Biochemist: The target is the DUF2288 domain-containing protein from Denitrificimonas caeni: MSNEISDLYAQLLGQTARMSWAEIMPIFAKGMVLWVASDQDLVAVAEQIINDDKKTISALMQQKALHNLQDEQALDFQQRDPELWAVVVAPWLIVQERQNTTSH

The starting nanobody, numbered sequentially along its chain, is: QVQLVESGGGLVQPGRSLRLSCAASGYISNFFLMAWYRQAPGKQRELVASILSGGSPDYADSVKGRFTISRDNGKNTVYLQMNSLKPEDTAVYYCNVNSSDYWGQGTQVTVSS

Structure prediction before any mutation:
């Protein structure tokens, strides 16, 4: 049994950073933002994209756990300015909202 | 939402070629995953080929070496070049984007002598 993180995963984890919507918006305007559901491991998803694992990616998209960021979401992010975390898998920016179900 | 329009199907003899096209429209200008599926009578819909934006194509074993998936940058269009067609390729072909629940009418491909 092994809990070892791959070298790629560790590199992606180190490249994962908080970004504001203002920083993300120009990339969204180019159509290059992917959204990842909060119950997913953002770094693992990025790893699967780099590995070109279409079977895993298709399953995630079918579950609506991964998709192109949509206009309605972009408007929501602009209005709320939530905590967004991002990692680059060029040319894509992969973004996840940090959820806090106890806010307010 | 997403509209999908498949075209290019027809009746052809074994060994011939067809080129399918699918125009996808909606708010998204660059769908991340594009794919072709097919469904023969009495069978489940099956994945034929898929391609990520900027990625390499992947194929079902039954079509490797005969079919080529491609996509047109900026047009939200995916293609399937089908060479060396066999009777077992007879099906309605559907495109799909982002593994969504949206489907078009499909395009019929019939390979018969």
């Amino acid at each position: 049994m092994s809990n070892e993180i791959s070298d790629l995963y560790a590199q992606l984890l180190g490249q994962t950073a908080r970004m504001s919507w203002a920083e993300i918006m120009p990339i969204f305007a180019k159509g290059m933002v992917l959204w990842v559901a909060s119950d997913q491991d953002l770094v693992a998803v990025a790893e699967q994209i780099i590995n070109d694992d279409k079977k895993t990616i298709s399953a995630l998209m079918q579950q609506k756990a991964l998709h192109n960021l949509q206009d309605e979401q972009a408007l929501d992010f602009q209005q709320r300015d939530p905590e967004l975390w991002a990692v680059v898998v060029a040319p894509w920016l992969i973004v996840q909202e940090r959820q806090n179900t106890t806010s307010h | 939402q997403v509209q999908l329009v498949e075209s290019g199907g027809g009746l052809v003899q074994p060994g011939r070629s067809l080129r399918l096209s699918c125009a996808a429209s909606g708010y998204i200008s660059n769908f991340f995953l594009m794919a072709w599926y097919r469904q023969a009578p009495g069978k489940q819909r099956e994945l034929v080929a898929s391609i990520l934006s900027g990625g390499s194509p992947d194929y079902a074993d039954s079509v490797k070496g005969r079919f080529t998936i491609s996509r047109d940058n900026g047009k939200n269009t995916v293609y399937l070049q089908m060479n060396s067609l066999k009777p077992e390729d007879t099906a309605v072909y559907y495109c799909n984007v982002n593994s969504s629940d949206y489907w078009g009418q499909g395009t019929q491909v019939t390979v018969s002598s």

Structural biologist: Every structure, gain and loss we discuss is a computational estimate, not a measurement.

Biochemist: Is predicted binding stronger or weaker with S29T+L52R in the binder?

Structural biologist: Much weaker, with no reliable placement on the target. In the parent, here the starting design, S29 in CDR1 only grazes target G31, while L52 in CDR2 rests against target D52, K54 and I57. Arginine puts a charge where leucine meets nonpolar I57, a plausible cost, though threonine may contribute.

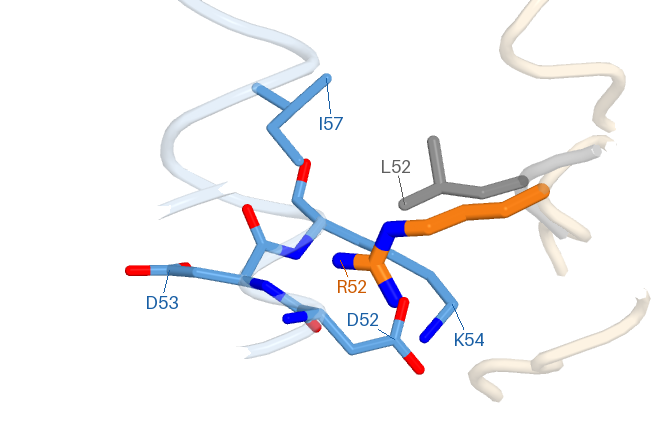
L52R laid onto the earlier design's pose, with the old side chain gray, the new one orange and target D52, D53, K54 and I57 blue. Each close-up shows one of several predicted models, with close polar atoms joined by dashes; the discussion ignores those that don't recur across predictions.

Biochemist: What would you anticipate from I28Y+N30Y?

Structural biologist: A steep predicted decline, leaving the binding geometry uncertain. In the parent's CDR1, I28 touches target N68, while N30 lies against target W92 and hydrogen-bonds through its backbone to N68. Two bulky rings may not fit there.

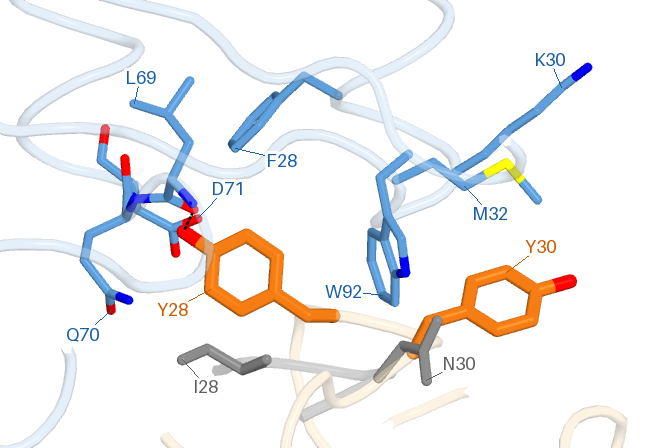
I28Y+N30Y, with target residues including K30, M32, Q70 and W92.

Biochemist: Does L33V+N98V strengthen or weaken the modelled complex?

Structural biologist: It weakens it greatly, and no dependable arrangement emerges. Binder L33 in CDR1 contacts target S58 and M61; N98 in CDR3 touches M61 and hydrogen-bonds to target N68. Valine has less reach than leucine and lacks asparagine's polar group, so either change could hurt.

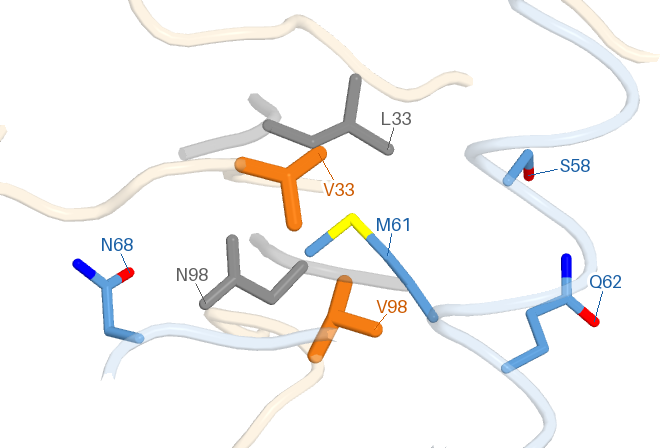
L33V+N98V, with target S58, M61, Q62 and N68.

Biochemist: Gain, loss or no change from F31M+L52E?

Structural biologist: A large predicted loss, without a trustworthy structure. Binder F31 in CDR1 hardly reaches target N68, so I suspect position 52 more. Glutamate could pair with target K54, but it also brings a negative charge beside target D52 and removes leucine's nonpolar contact with I57.

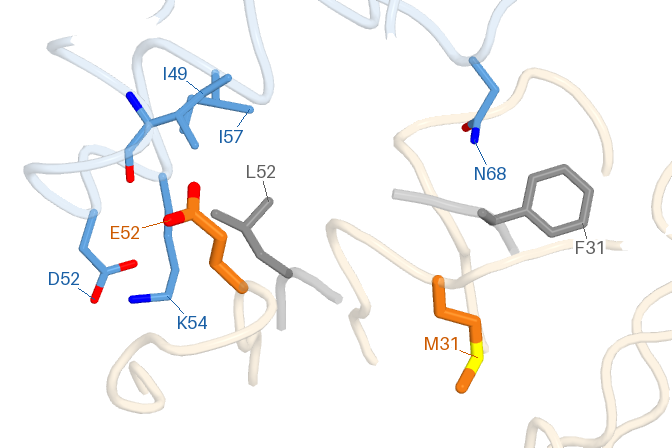
F31M+L52E, with target I49, D52, K54, I57 and N68.

Biochemist: How does D58Y+S99N alter recognition of the target?

Structural biologist: Predicted recognition worsens sharply, and the binder's position becomes unclear. Binder D58 in CDR2 lies against target K54, an attractive charge pairing that tyrosine gives up. Binder S99 in CDR3 hydrogen-bonds to both the side chain and backbone of target S58, beside M61 and Q62. Asparagine may be too long to copy that.

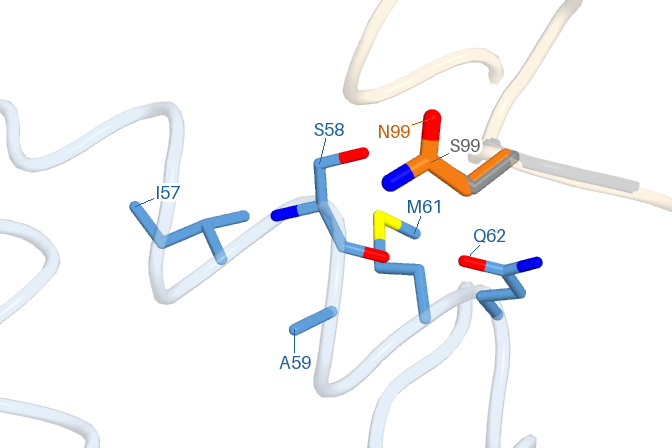
S99N laid onto the earlier design's pose, with target residues including S58, M61 and Q62.

Biochemist: I'm considering ordering L33V+S53I. Should it bind better or worse than the parent?

Structural biologist: Far worse, by prediction, with no convincing complex. Valine again shortens the binder side chain facing target S58 and M61. Binder S53 in CDR2 sits against target W92. Isoleucine might seem a good partner for tryptophan, but its branching could crowd that spot.

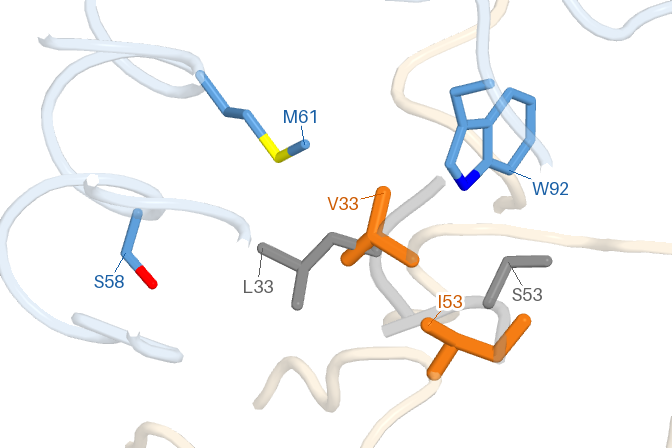
L33V+S53I, with target S58, M61 and W92.

Biochemist: Stronger or weaker for N30S+S99M?

Structural biologist: Much weaker in the prediction, which cannot place the binder reliably. Serine shortens binder residue 30 beside target W92, and methionine removes the hydroxyl that binder S99 offers target S58. Both could cost contacts.

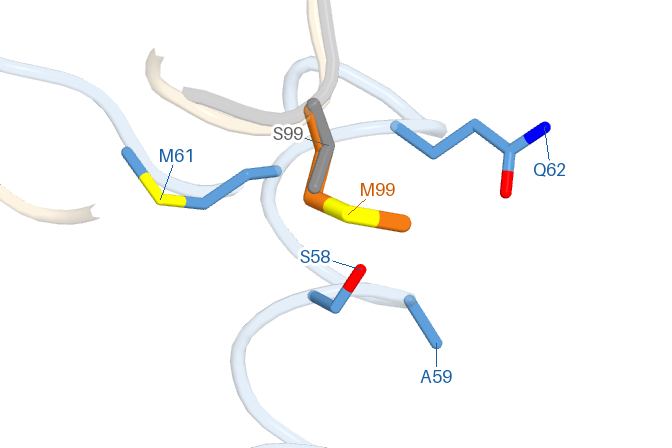
S99M laid onto the earlier design's pose, with target S58, A59, M61 and Q62.

Biochemist: What outcome do you expect from F31Y+N98D?

Structural biologist: A predicted improvement, so this becomes the parent. Binder D98 keeps asparagine's contact with target M61 and its hydrogen bond to N68. Residue 31 stays peripheral, now brushing target W92 instead of N68.

Elsewhere, binder N30 gains a hydrogen bond to the backbone of target K30 and binder S53 gains one to W92, while binder F32 loses its backbone bond to N68. The loops may settle more favorably, but I can't credit either change alone.

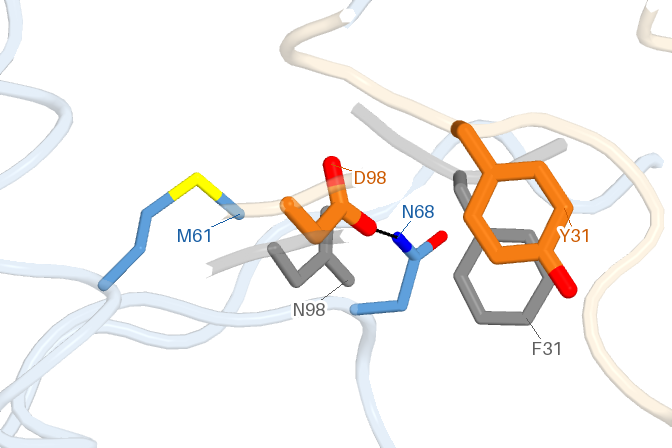
F31Y+N98D, with target M61 and N68.

Biochemist: Does L33I+S53G strengthen or weaken the complex?

Structural biologist: The modelled complex weakens greatly. Binder residue 33 trades its contact with target S58 for I57 and M61. Glycine loses serine's hydrogen bond to target W92 and only skims P91 and W92. Binder S56 also loses its backbone bond to target D52, and S99 its bond to the backbone of target S58. The new nonpolar contacts apparently cannot compensate.

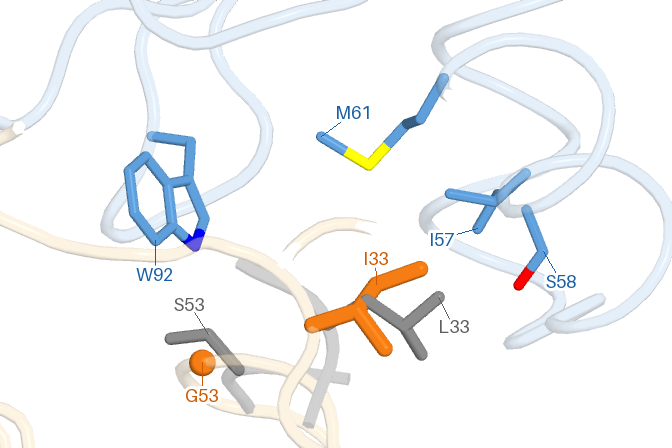
L33I+S53G, with target I57, S58, M61 and W92.

Biochemist: Is S50T+L52K a gain, a loss or neutral?

Structural biologist: A heavy computed loss, with the docking unresolved. Binder S50 in CDR2 has only a glancing contact with target K54. Lysine at 52 could attract target D52, but it sits near positive K54 too. Variants with either charge here have now lost, suggesting that leucine's nonpolar shape matters.

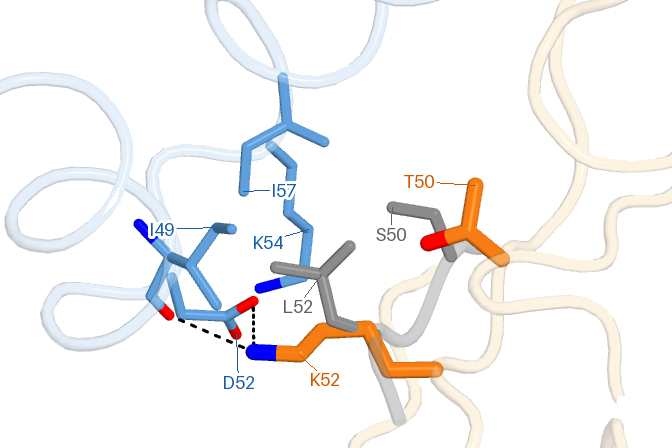
S50T+L52K, with target I49, D52, K54 and I57.

Biochemist: What does N30I+L33I do to recognition?

Structural biologist: It is predicted to worsen severely, leaving no credible binding mode. In this parent, N30 hydrogen-bonds to the backbone of target K30 and G31 and touches M32 and W92. Isoleucine's side chain cannot make such bonds. L33I, facing target S58, also appears in an earlier losing pair, so blame is uncertain.

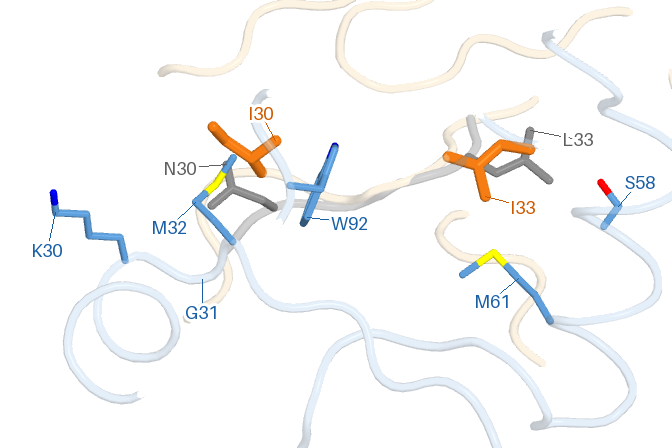
N30I+L33I, with target K30, G31, M32, S58, M61 and W92.

Biochemist: If I order L33G+P57S, should I expect better or worse binding?

Structural biologist: Expect much worse; the model finds no firm placement. Glycine deletes the binder side chain that meets target S58. Binder P57 in CDR2 scarcely touches target K54, but proline restrains the backbone, so both changes may add unhelpful flexibility.

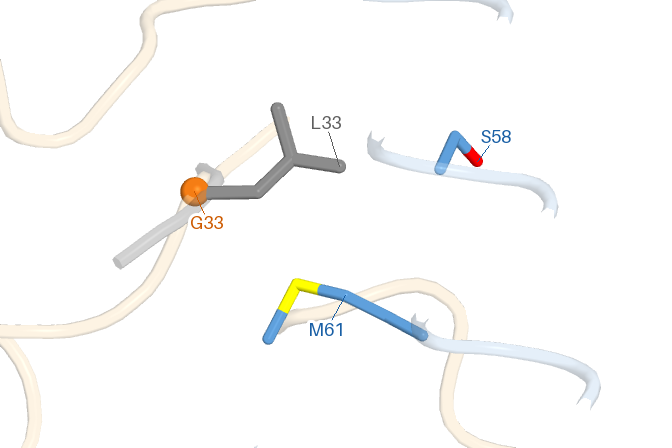
L33G laid onto the earlier design's pose, with target S58 and M61.

Biochemist: Is N30D+D98H stronger or weaker?

Structural biologist: Predicted binding is far weaker, and the complex is poorly defined. Aspartate has asparagine's shape but cannot donate hydrogen bonds to backbone carbonyls, which may matter at target K30 and G31. Histidine at binder 98 removes a negative charge and puts a ring beside target M61 and N68.

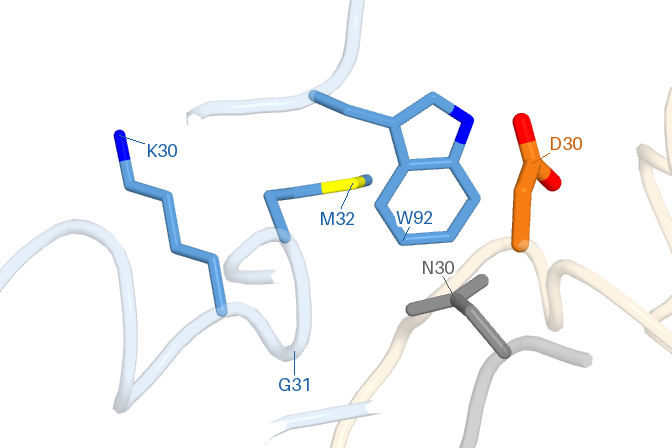
N30D, with target K30, G31, M32 and W92.

Biochemist: What do you anticipate for Y27A+S99K?

Structural biologist: A large predicted decline, with no secure orientation. Binder Y27 in CDR1 only brushes target D71, though its ring might support the loop. Long, charged lysine seems a poor substitute for S99's short hydrogen bonds to target S58.

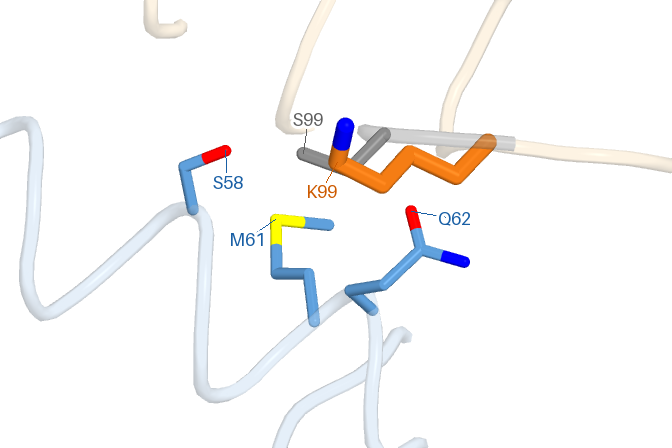
S99K, with target S58, M61 and Q62.

Biochemist: Does S50R+S53R strengthen or weaken binding?

Structural biologist: It weakens predicted binding, though less drastically than most pairs so far. Binder R50 reaches target K54, K55 and S58, hydrogen-bonding to S58. Binder S56 gains a hydrogen bond to K54, and D101 forms a salt bridge with target K64.

However, R53 touches target W92 without serine's hydrogen bond, and binder S99 loses one bond to S58. Those losses, or placing arginine beside two lysines, may outweigh the additions.

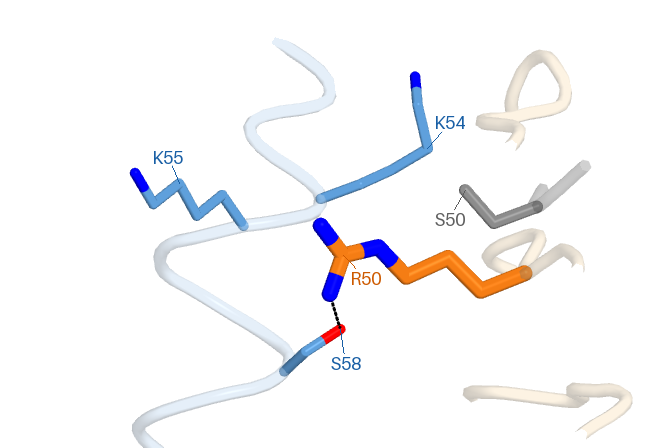
S50R, with target K54, K55 and S58.

Biochemist: Gain, loss or no change with L52Q+S53I?

Structural biologist: A major predicted loss, with no clear fit. Glutamine is uncharged but still polar beside target I57, consistent with a preference for leucine at binder 52. Isoleucine also removes S53's bond to target W92, so the cause remains ambiguous.

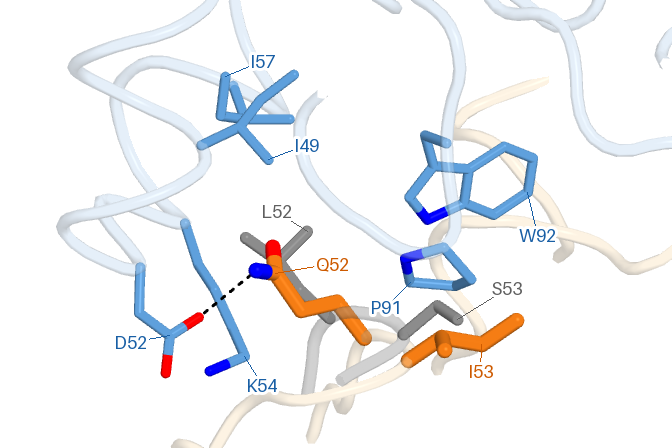
L52Q+S53I, with target residues including D52, K54, I57 and W92.

Biochemist: How does N30G+Y31A affect recognition?

Structural biologist: It worsens in the prediction, though not drastically. Binder G30 keeps the backbone bond to target N68 but loses the bonds to K30 and G31 and the contacts with M32 and W92. A31, like tyrosine, just grazes W92. That points to asparagine's side chain as the likelier loss.

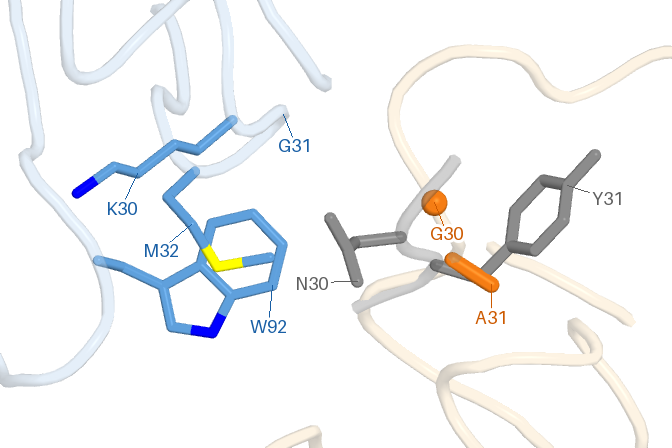
N30G+Y31A, with target K30, G31, M32 and W92.

Biochemist: I'm weighing an order for N30V+G55N. Better or worse than the parent?

Structural biologist: Much worse, as computed. Binder V30 still touches target M32 and W92 but loses all of that position's hydrogen bonds. N55 in CDR2 meets target D52 more fully than glycine does, and binder S29 gains a bond to target K30's backbone. Yet binder S53, S56 and S99 each lose a bond, to target W92, D52 and S58 respectively, suggesting a disturbance across all three loops.

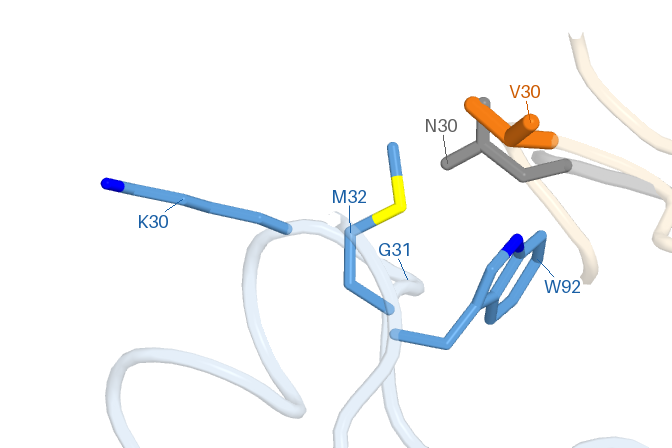
N30V, with target K30, G31, M32 and W92.

Biochemist: Stronger or weaker with F32I+I51L?

Structural biologist: Much stronger predicted binding, so both changes stay. Binder F32 in CDR1 contacts target L34, I49, I57, M61 and W92; isoleucine keeps only I49, M61 and W92. Residue 51 in CDR2 hardly touches target K54 before or after.

Binder L52 now reaches target I49, and D101 forms a salt bridge with K64. Binder N30 settles against target G31 and leaves M32 and W92, while S99 leaves Q62. The smaller residue 32 may let the binder seat better, or L51 may adjust CDR2. The contacts alone don't explain so large a gain.

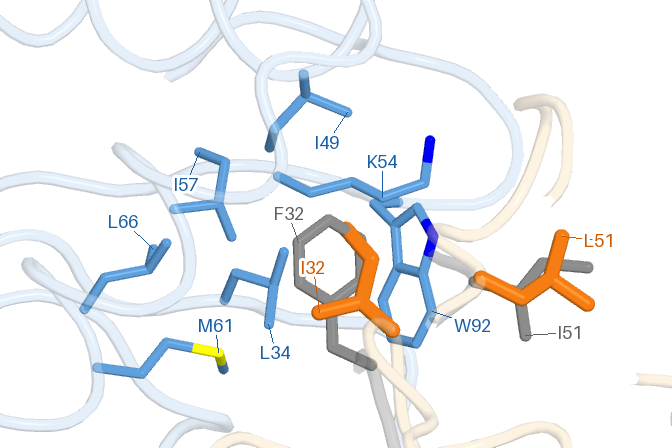
F32I+I51L, with target residues including L34, I49, K54, I57, M61 and W92.

Biochemist: Which design is best overall?

Structural biologist: That one, carrying F31Y+F32I+I51L+N98D. Its predicted binding is far better than the starting design's, and its interface is modelled with confidence.

Its sequence is: QVQLVESGGGLVQPGRSLRLSCAASGYISNYILMAWYRQAPGKQRELVASLLSGGSPDYADSVKGRFTISRDNGKNTVYLQMNSLKPEDTAVYYCNVDSSDYWGQGTQVTVSS

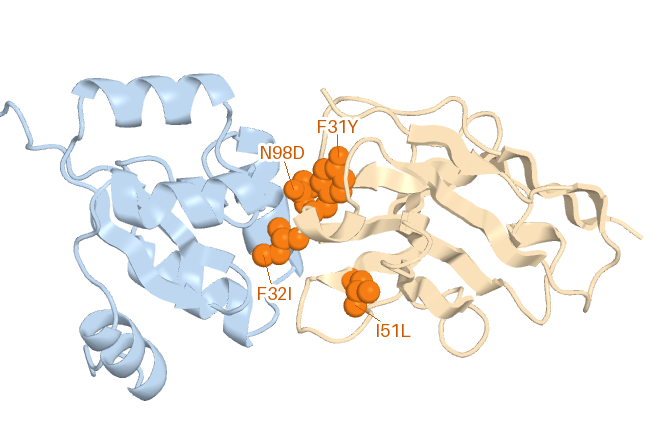
The final complex, with the target pale blue, the binder pale orange and side chains that differ from the start as orange spheres.

Biochemist: What does this target want from a binder?

Structural biologist: The predictions favor aliphatic side chains on its nonpolar patch: binder I32 against target I49, M61 and W92, and binder L52 against I49 and I57. Leucine is also favored at binder 33, against target S58.

Around these, they favor compact polar residues. Binder N30 bonds to target K30's backbone and, through its own backbone, to N68. Binder S53 bonds to target W92, S99 to target S58, and S56's backbone to target D52 and K54. Among the binder's aspartates, D58 lies by target K54, D98 touches M61 and D101 pairs with K64.

They argue against polar or charged residues at binder 52, shorter or beta-branched ones at 33, and replacing N30, S53 or S99, especially with something bulkier. Every variant pairs two changes, so each of these single-position preferences is an inference.